Interviewer: What chemical problem does this site on a bacterial DUF1272 domain-containing protein pose for a minibinder?

Designer: Acidic side chains lie beside small nonpolar patches and exposed loop backbone, so a binder must cover the greasy spots while accommodating charged and polar neighbours. Every structure and binding outcome here is computed, not measured.

Interviewer: The target sequence is: MSPAPIPSATATRWPERSRSMLELRPNCECCDRDLPPASPDARICTFECTFCADCTDEILGGICPNCGGNLVARPIRPAGALLRHPPSSQRVLKTNGCPSEAR

The starting binder is: QNHHHDHFKSEAEQRAVIRVARRVIIAFARKNRRQGGGSAAQRARRKRRMQRELWRLVRREVRRLARRHGISLRAALRQGRQLVRNFFRNYQ

This is the structural model for those sequences.
Amino acid sequence: MSPAPIPSATATRWPERSRSMLELRPNCECCDRDLPPASPDARICTFECTFCADCTDEILGGICPNCGGNLVARPIRPAGALLRHPPSSQRVLKTNGCPSEAR
Amino acid sequence: QNHHHDHFKSEAEQRAVIRVARRVIIAFARKNRRQGGGSAAQRARRKRRMQRELWRLVRREVRRLARRHGISLRAALRQGRQLVRNFFRNYQ
Repeated sequence: MSPAPIPSATATRWPERSRSMLELRPNCECCDRDLPPASPDARICTFECTFCADCTDEILGGICPNCGGNLVARPIRPAGALLRHPPSSQRVLKTNGCPSEAR
Repeated sequence: QNHHHDHFKSEAEQRAVIRVARRVIIAFARKNRRQGGGSAAQRARRKRRMQRELWRLVRREVRRLARRHGISLRAALRQGRQLVRNFFRNYQ
């Protein structure tokens, strides 16, 4: 019987699988500190560049060195959601670190 | 010429050096919060003094790490110097 499968799941599949999902990156771009999904210390800009609280406060002055926007606390993804939407494994590291920025 | 002394053996070695250097830099930044002031000349002199001091501190700790873990001393010092120079790139 079942085209029930709401063909929306099978028949009208759109070609692109892109999702607008917050990317949970694994590390601070400045110092390489690990920032697992549950870490309260991750900070992000509007483009999801990721930094630890220490670098944000002491080096960057709350400003993303890539885009110039503000840095805010990264939301914590609940464990069940992590199973369906795992974090990124892509490490981005500024090998020369971050310049000190005045706000 | 023996170039294996010039390079990190792995990304993990490079990251270890970066992590140590950044810890020193963050502590330094915290101790030296931009409480400057004064003329442009006074700020420039303070900046030069700070650069020398921070390099001394980073060099010391990076050297210790490299010797403890058998990391190329030359590569570690080069990495530490780059981090210190870049920290001051936009410093007033």

How do they meet?

Designer: On the binder's first helix, R15 and R19 pair with target D32, I26 lies against a helical patch around target C55 and I59, and R30 pairs with target D54 and E58. The third helix follows the target loop from T95 to S100. Each trial is compared with the parent sequence, the best design so far.

Interviewer: Would Q82M likely compromise the binder's hold?

Designer: Unlikely; the predicted hold stays about the same. On the third helix, Q82 only grazes target N96. Methionine rests against it more fully, to no evident benefit, so the parent sequence stays.

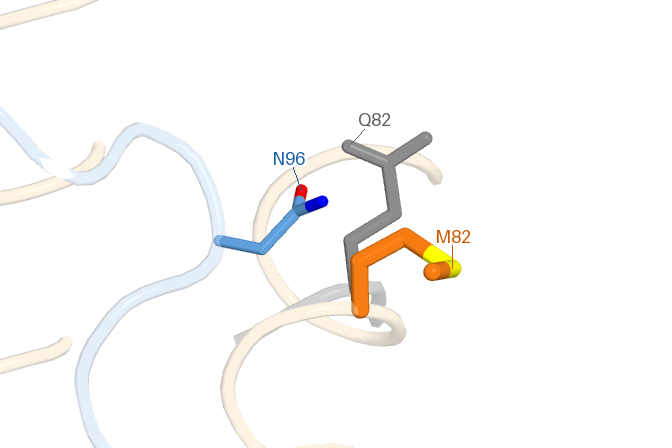
Q82M beside target N96, with the old side chain gray, the new one orange and target residues blue. The close-ups each come from a single predicted structure, whose polar contacts are dashed; the description keeps to bonds found in a majority of the models.

Interviewer: If I26V and R30A were the only differences, would binding remain the same?

Designer: No, it is predicted to decrease. I26 touches target D54, C55, E58 and I59, whereas the shorter valine reaches only I59. Alanine still touches E58 but loses arginine's salt bridges to D54 and E58. Either loss could matter, and neither mutation is kept.

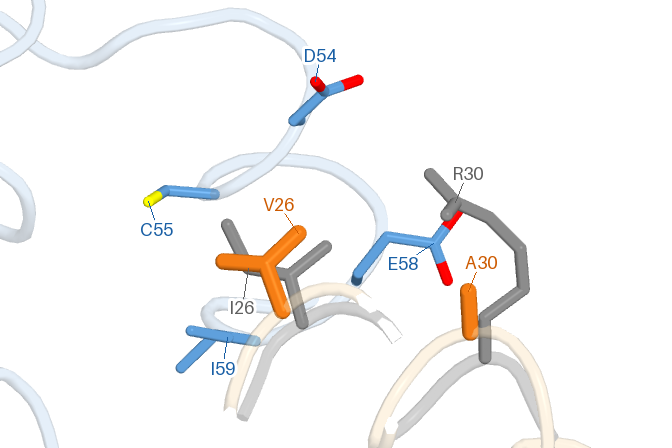
I26V and R30A with target D54, C55, E58 and I59.

Interviewer: What would you anticipate from Q82Y with N86M?

Designer: A large decline in predicted binding, so both are dropped. Binder N86 hydrogen-bonds to the backbone of target N96 and G97, with Q82 nearby. The variant has no reliable placement. Bulkier side chains may crowd this loop, but that is an inference.

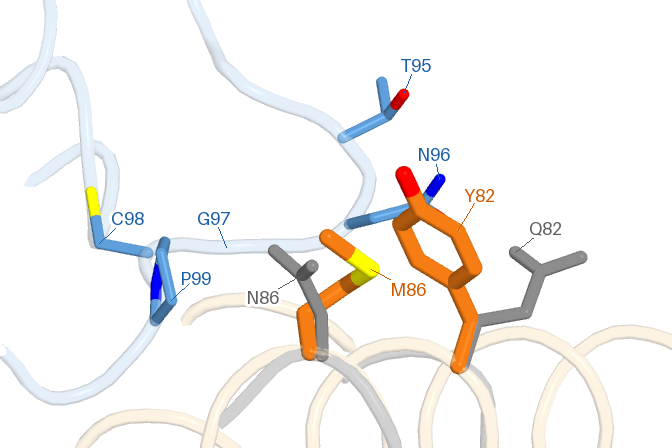
Q82Y and N86M laid onto the parent's pose, beside target T95 through P99.

Interviewer: Do I18T and I25F make this a weaker binder?

Designer: Not weaker, just about equivalent in the prediction. On the first helix, I18 lies against target L93 and T95. Threonine keeps L93, adds target C31 and hydrogen-bonds to the T95 backbone, perhaps offsetting its smaller nonpolar surface. Binder position 25 only skims target I59 with either side chain. The parent sequence stays.

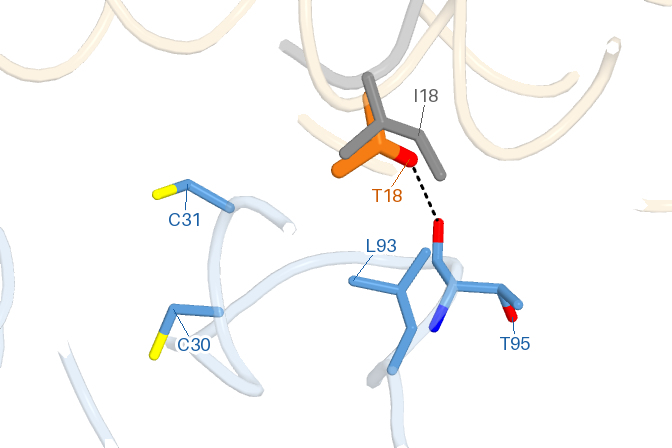
I18T with target C30, C31, L93 and T95.

Interviewer: Could you say whether I18V with R22E is favourable?

Designer: No, it is predicted to be strongly unfavourable, and is discarded. Binder R22 rests on target C30 and C31. Glutamate would bring negative charge near target D32, while valine would offer less surface to target L93 and T95. With no dependable pose for the variant, both explanations are tentative.

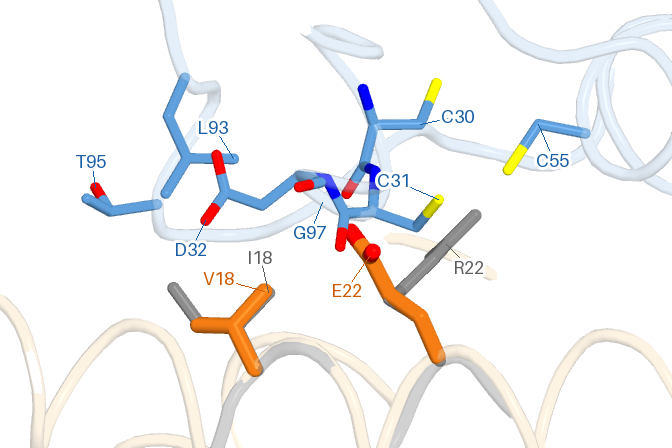
I18V and R22E laid onto the parent's pose, near target C30, C31, D32, L93 and T95.

Interviewer: Does the variant with R19L and N90P lose affinity?

Designer: Yes, much predicted affinity is lost, and the parent sequence stands. Binder R19 forms salt bridges with target D32 and D34, while N90, just past the third helix, touches target P99 and hydrogen-bonds to E101. Leucine removes a charge and proline constrains the backbone, but the variant cannot be placed reliably, and neither mutation can be singled out.

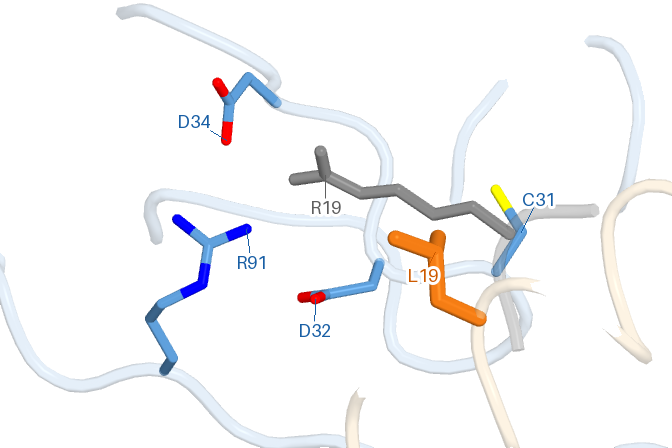
R19L with target C31, D32, D34 and R91.

Interviewer: Would A29F likely compromise the hold?

Designer: Yes, severely, according to the prediction, so alanine stays. Its methyl group sits against target E58. No trustworthy pose emerges with phenylalanine, whose ring may simply have no room against the target helix.

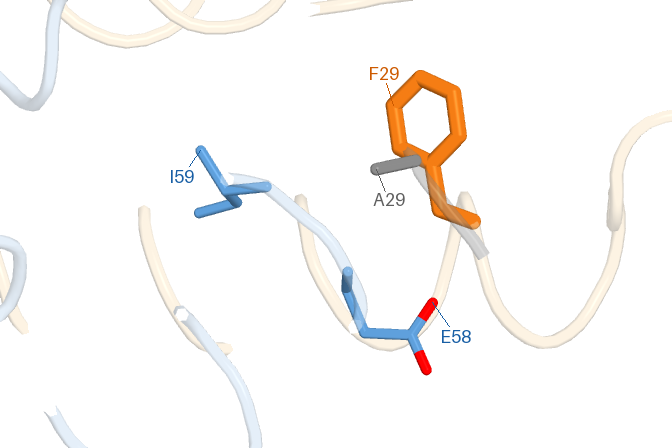
A29F beside target E58 and I59.

Interviewer: With only R15K and I26V changed, would binding remain the same?

Designer: No, computed binding falls sharply. Lysine keeps contact with target L93 and remains near the positive target R91, but loses the salt bridge to D32. Valine hardly reaches the patch that isoleucine covers. Binder R19 also loses its bonds to target D34 and the D32 backbone. Both mutations are dropped. I26V again accompanies a decline, though it is not isolated.

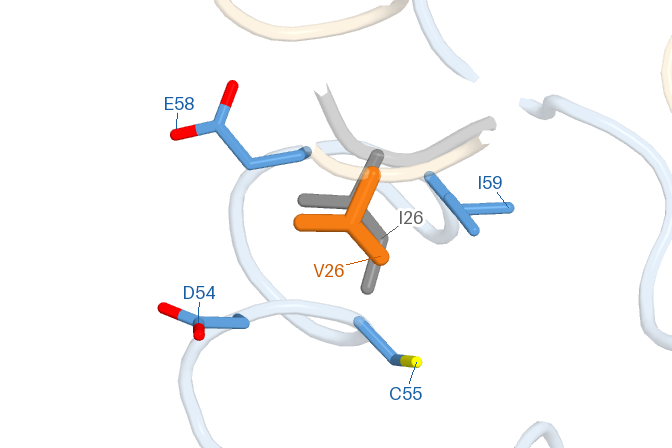
I26V with target D54, C55, E58 and I59.

Interviewer: What outcome would you anticipate for I26W?

Designer: A large predicted decline, so isoleucine remains. Tryptophan touches target D54 and E58 and hydrogen-bonds to the D54 backbone, but gives up C55 and I59. Binder R30 loses its salt bridge to D54, and R19 its bonds to D34 and the D32 backbone. The large ring seems to disturb how the whole helix sits.

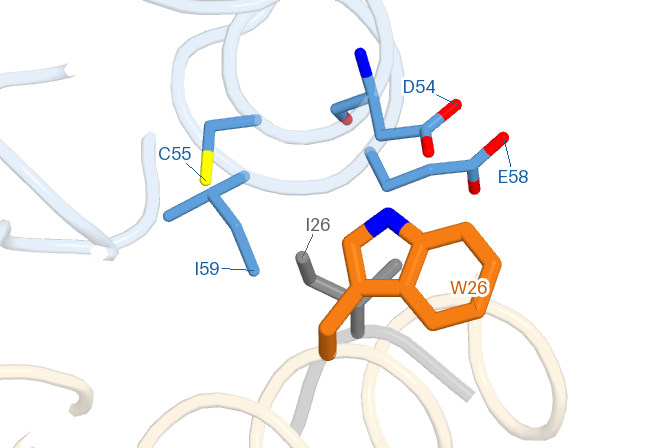
I26W with target D54, C55, E58 and I59.

Interviewer: Do R15E and R19Y together weaken the binder?

Designer: Yes, it is modelled as far weaker, and the pair is rejected. Both arginines normally pair with target D32. Tyrosine removes a positive charge, and glutamate puts an acid opposite an acid. Repulsion is plausible, though the variant has no settled pose to confirm it.

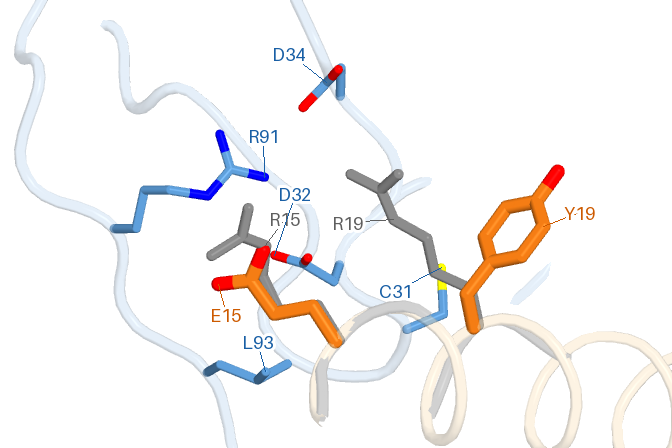
R15E and R19Y laid onto the parent's pose, near target D32, D34, R91 and L93.

Interviewer: Is L83I a favourable mutation?

Designer: Yes, it is predicted to be favourable. Both leucine and isoleucine rest on target N96, but binder Q79 now gains a hydrogen bond to that residue. Branching closer to the backbone may adjust how the third helix meets the loop. L83I joins the parent sequence.

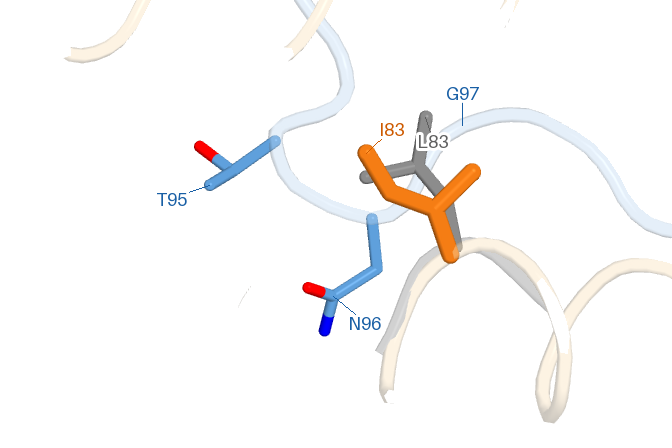
L83I beside target T95, N96 and G97.

Interviewer: Does adding R22M and N86A cost affinity?

Designer: No, the variant gains predicted affinity. In this parent, R22 touches target C31 and G97 and hydrogen-bonds to the C98 backbone. Methionine instead lies on target C30 and C31, whose sulfur-containing side chains may suit a nonpolar partner. Alanine gives up the backbone hydrogen bonds of N86 and sits against target G97.

Nearby, binder Q82 now hydrogen-bonds to target N96 as Q79 and I83 lose their contacts with it, and binder Q14 meets target T95. The credit cannot be divided, and both mutations enter the parent sequence.

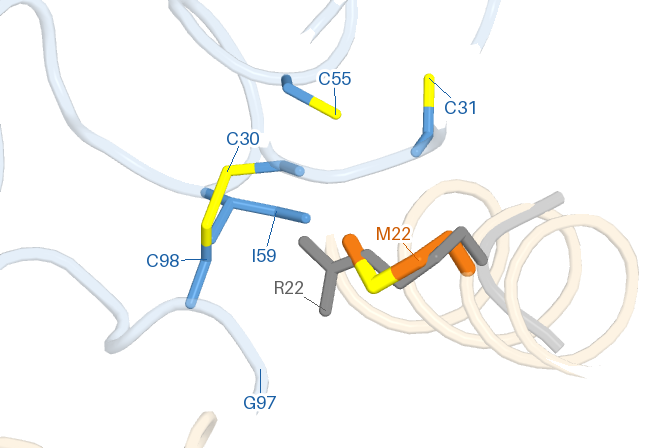
R22M among target C30, C31, C55, I59, G97 and C98.

Interviewer: Would R19Y alone likely compromise the hold?

Designer: Unlikely; the modelled hold is about the same. Tyrosine gives up the salt bridges to target D32 and D34 and leans on target R33. Binder R23 gains a salt bridge to target D54, which may compensate. This points toward R15E as the trouble in the earlier pair, although the parent sequence differs. R19Y is not carried forward.

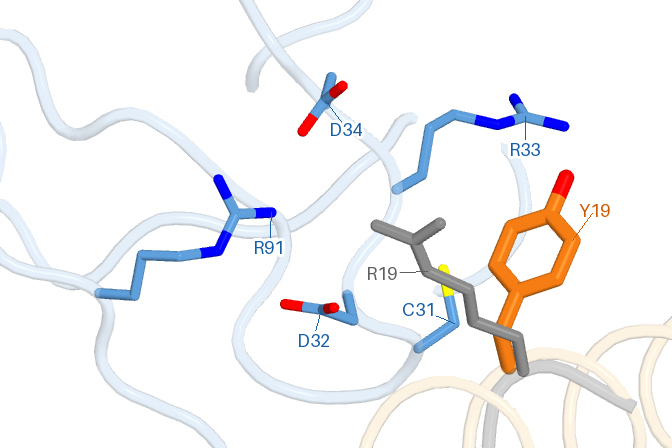
R19Y with target C31, D32, R33, D34 and R91.

Interviewer: If R30A and F87R were the only differences, would binding remain the same?

Designer: No, it is expected to decrease, so neither is kept. Alanine loses the salt bridges to target D54 and E58. Arginine at 87 still touches target I59 and keeps a backbone hydrogen bond with S100, but lacks the ring's packing against that serine. Binder I25 also loses contact with I59. R30A is again suspect, without being isolated.

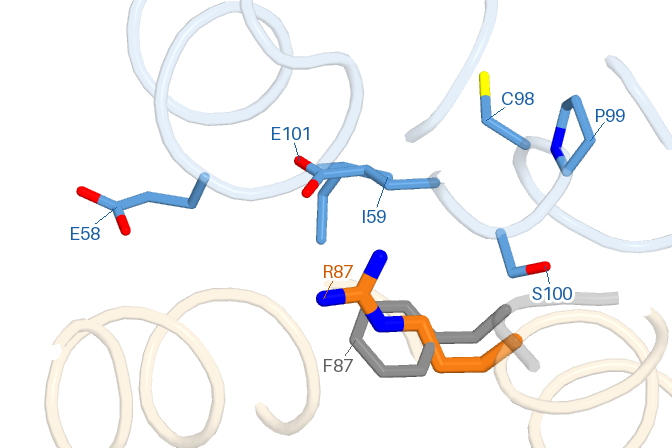
F87R near target E58, I59 and C98 through E101.

Interviewer: What would you anticipate from R15D?

Designer: A steep decline in predicted binding, so arginine stays. R15 lies along target L93 and pairs with D32. Aspartate is much shorter and would probably repel D32. The variant has no credible pose, but that reading fits the trial containing R15E.

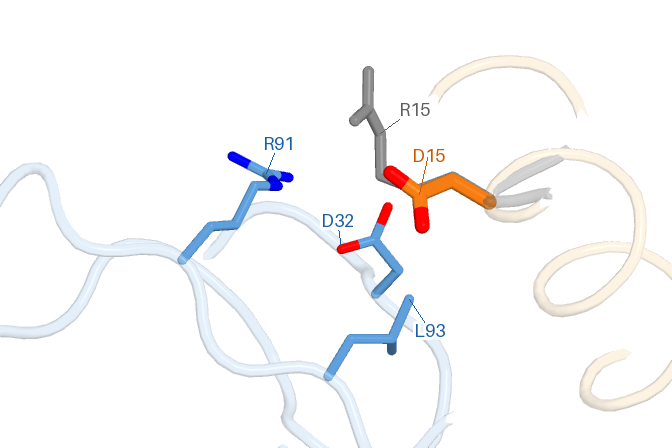
R15D laid onto the parent's pose, near target D32, R91 and L93.

Interviewer: Does R30E make this a weaker binder?

Designer: Yes, far weaker in the prediction, and it is not adopted. R30 pairs with target D54 and E58, so glutamate presumably turns attraction into repulsion. The variant's placement is too uncertain to describe new contacts.

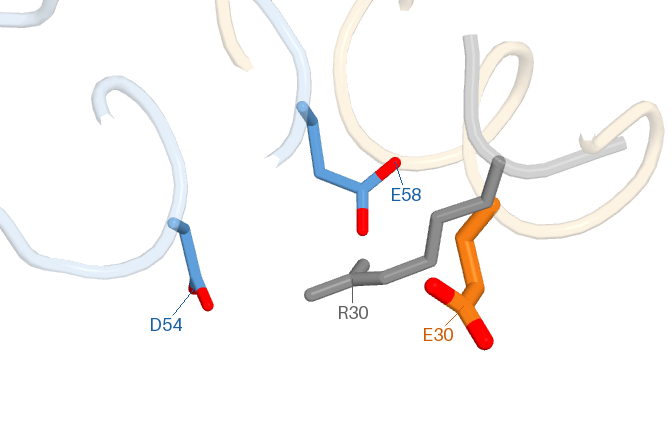
R30E beside target D54 and E58.

Interviewer: Which design is best overall?

Designer: The one carrying R22M, L83I and N86A. It is predicted to bind far better than the start, with a confidently modelled interface. Its sequence is: QNHHHDHFKSEAEQRAVIRVAMRVIIAFARKNRRQGGGSAAQRARRKRRMQRELWRLVRREVRRLARRHGISLRAALRQGRQIVRAFFRNYQ

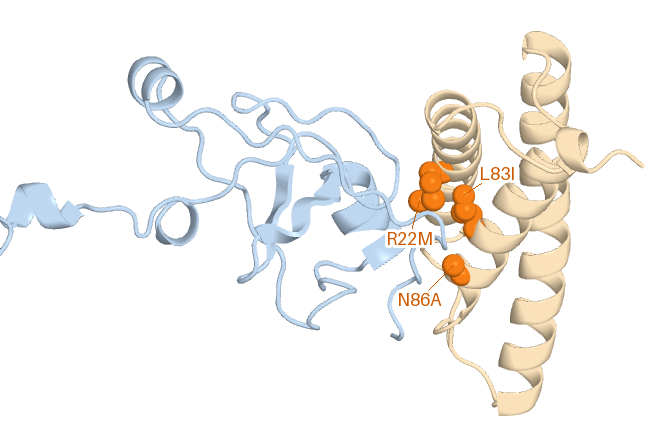
The final complex, with the target pale blue, the binder pale orange, and R22M, L83I and N86A as orange spheres.

Interviewer: What does this target want from a binder?

Designer: The predictions favour arginines at binder positions 15 and 30, facing target D32 and the D54 and E58 pair respectively. Between them they favour fitted nonpolar side chains: isoleucine at 26 against target C55 and I59, and a small alanine at 29. Along the target loop they favour isoleucine at 83, and alanine at 86 in combination with methionine at 22 over the target cysteines. Phenylalanine at 87 is worth retaining, though the evidence comes from a paired trial.

Binder positions 18, 19, 25 and 82 tolerate at least some substitution. The predictions argue most clearly against acids at 15 or 30 and large rings at 26 or 29. Less directly, they caution against an acid at 22, a shorter side chain at 26, and added bulk at 82 and 86 together.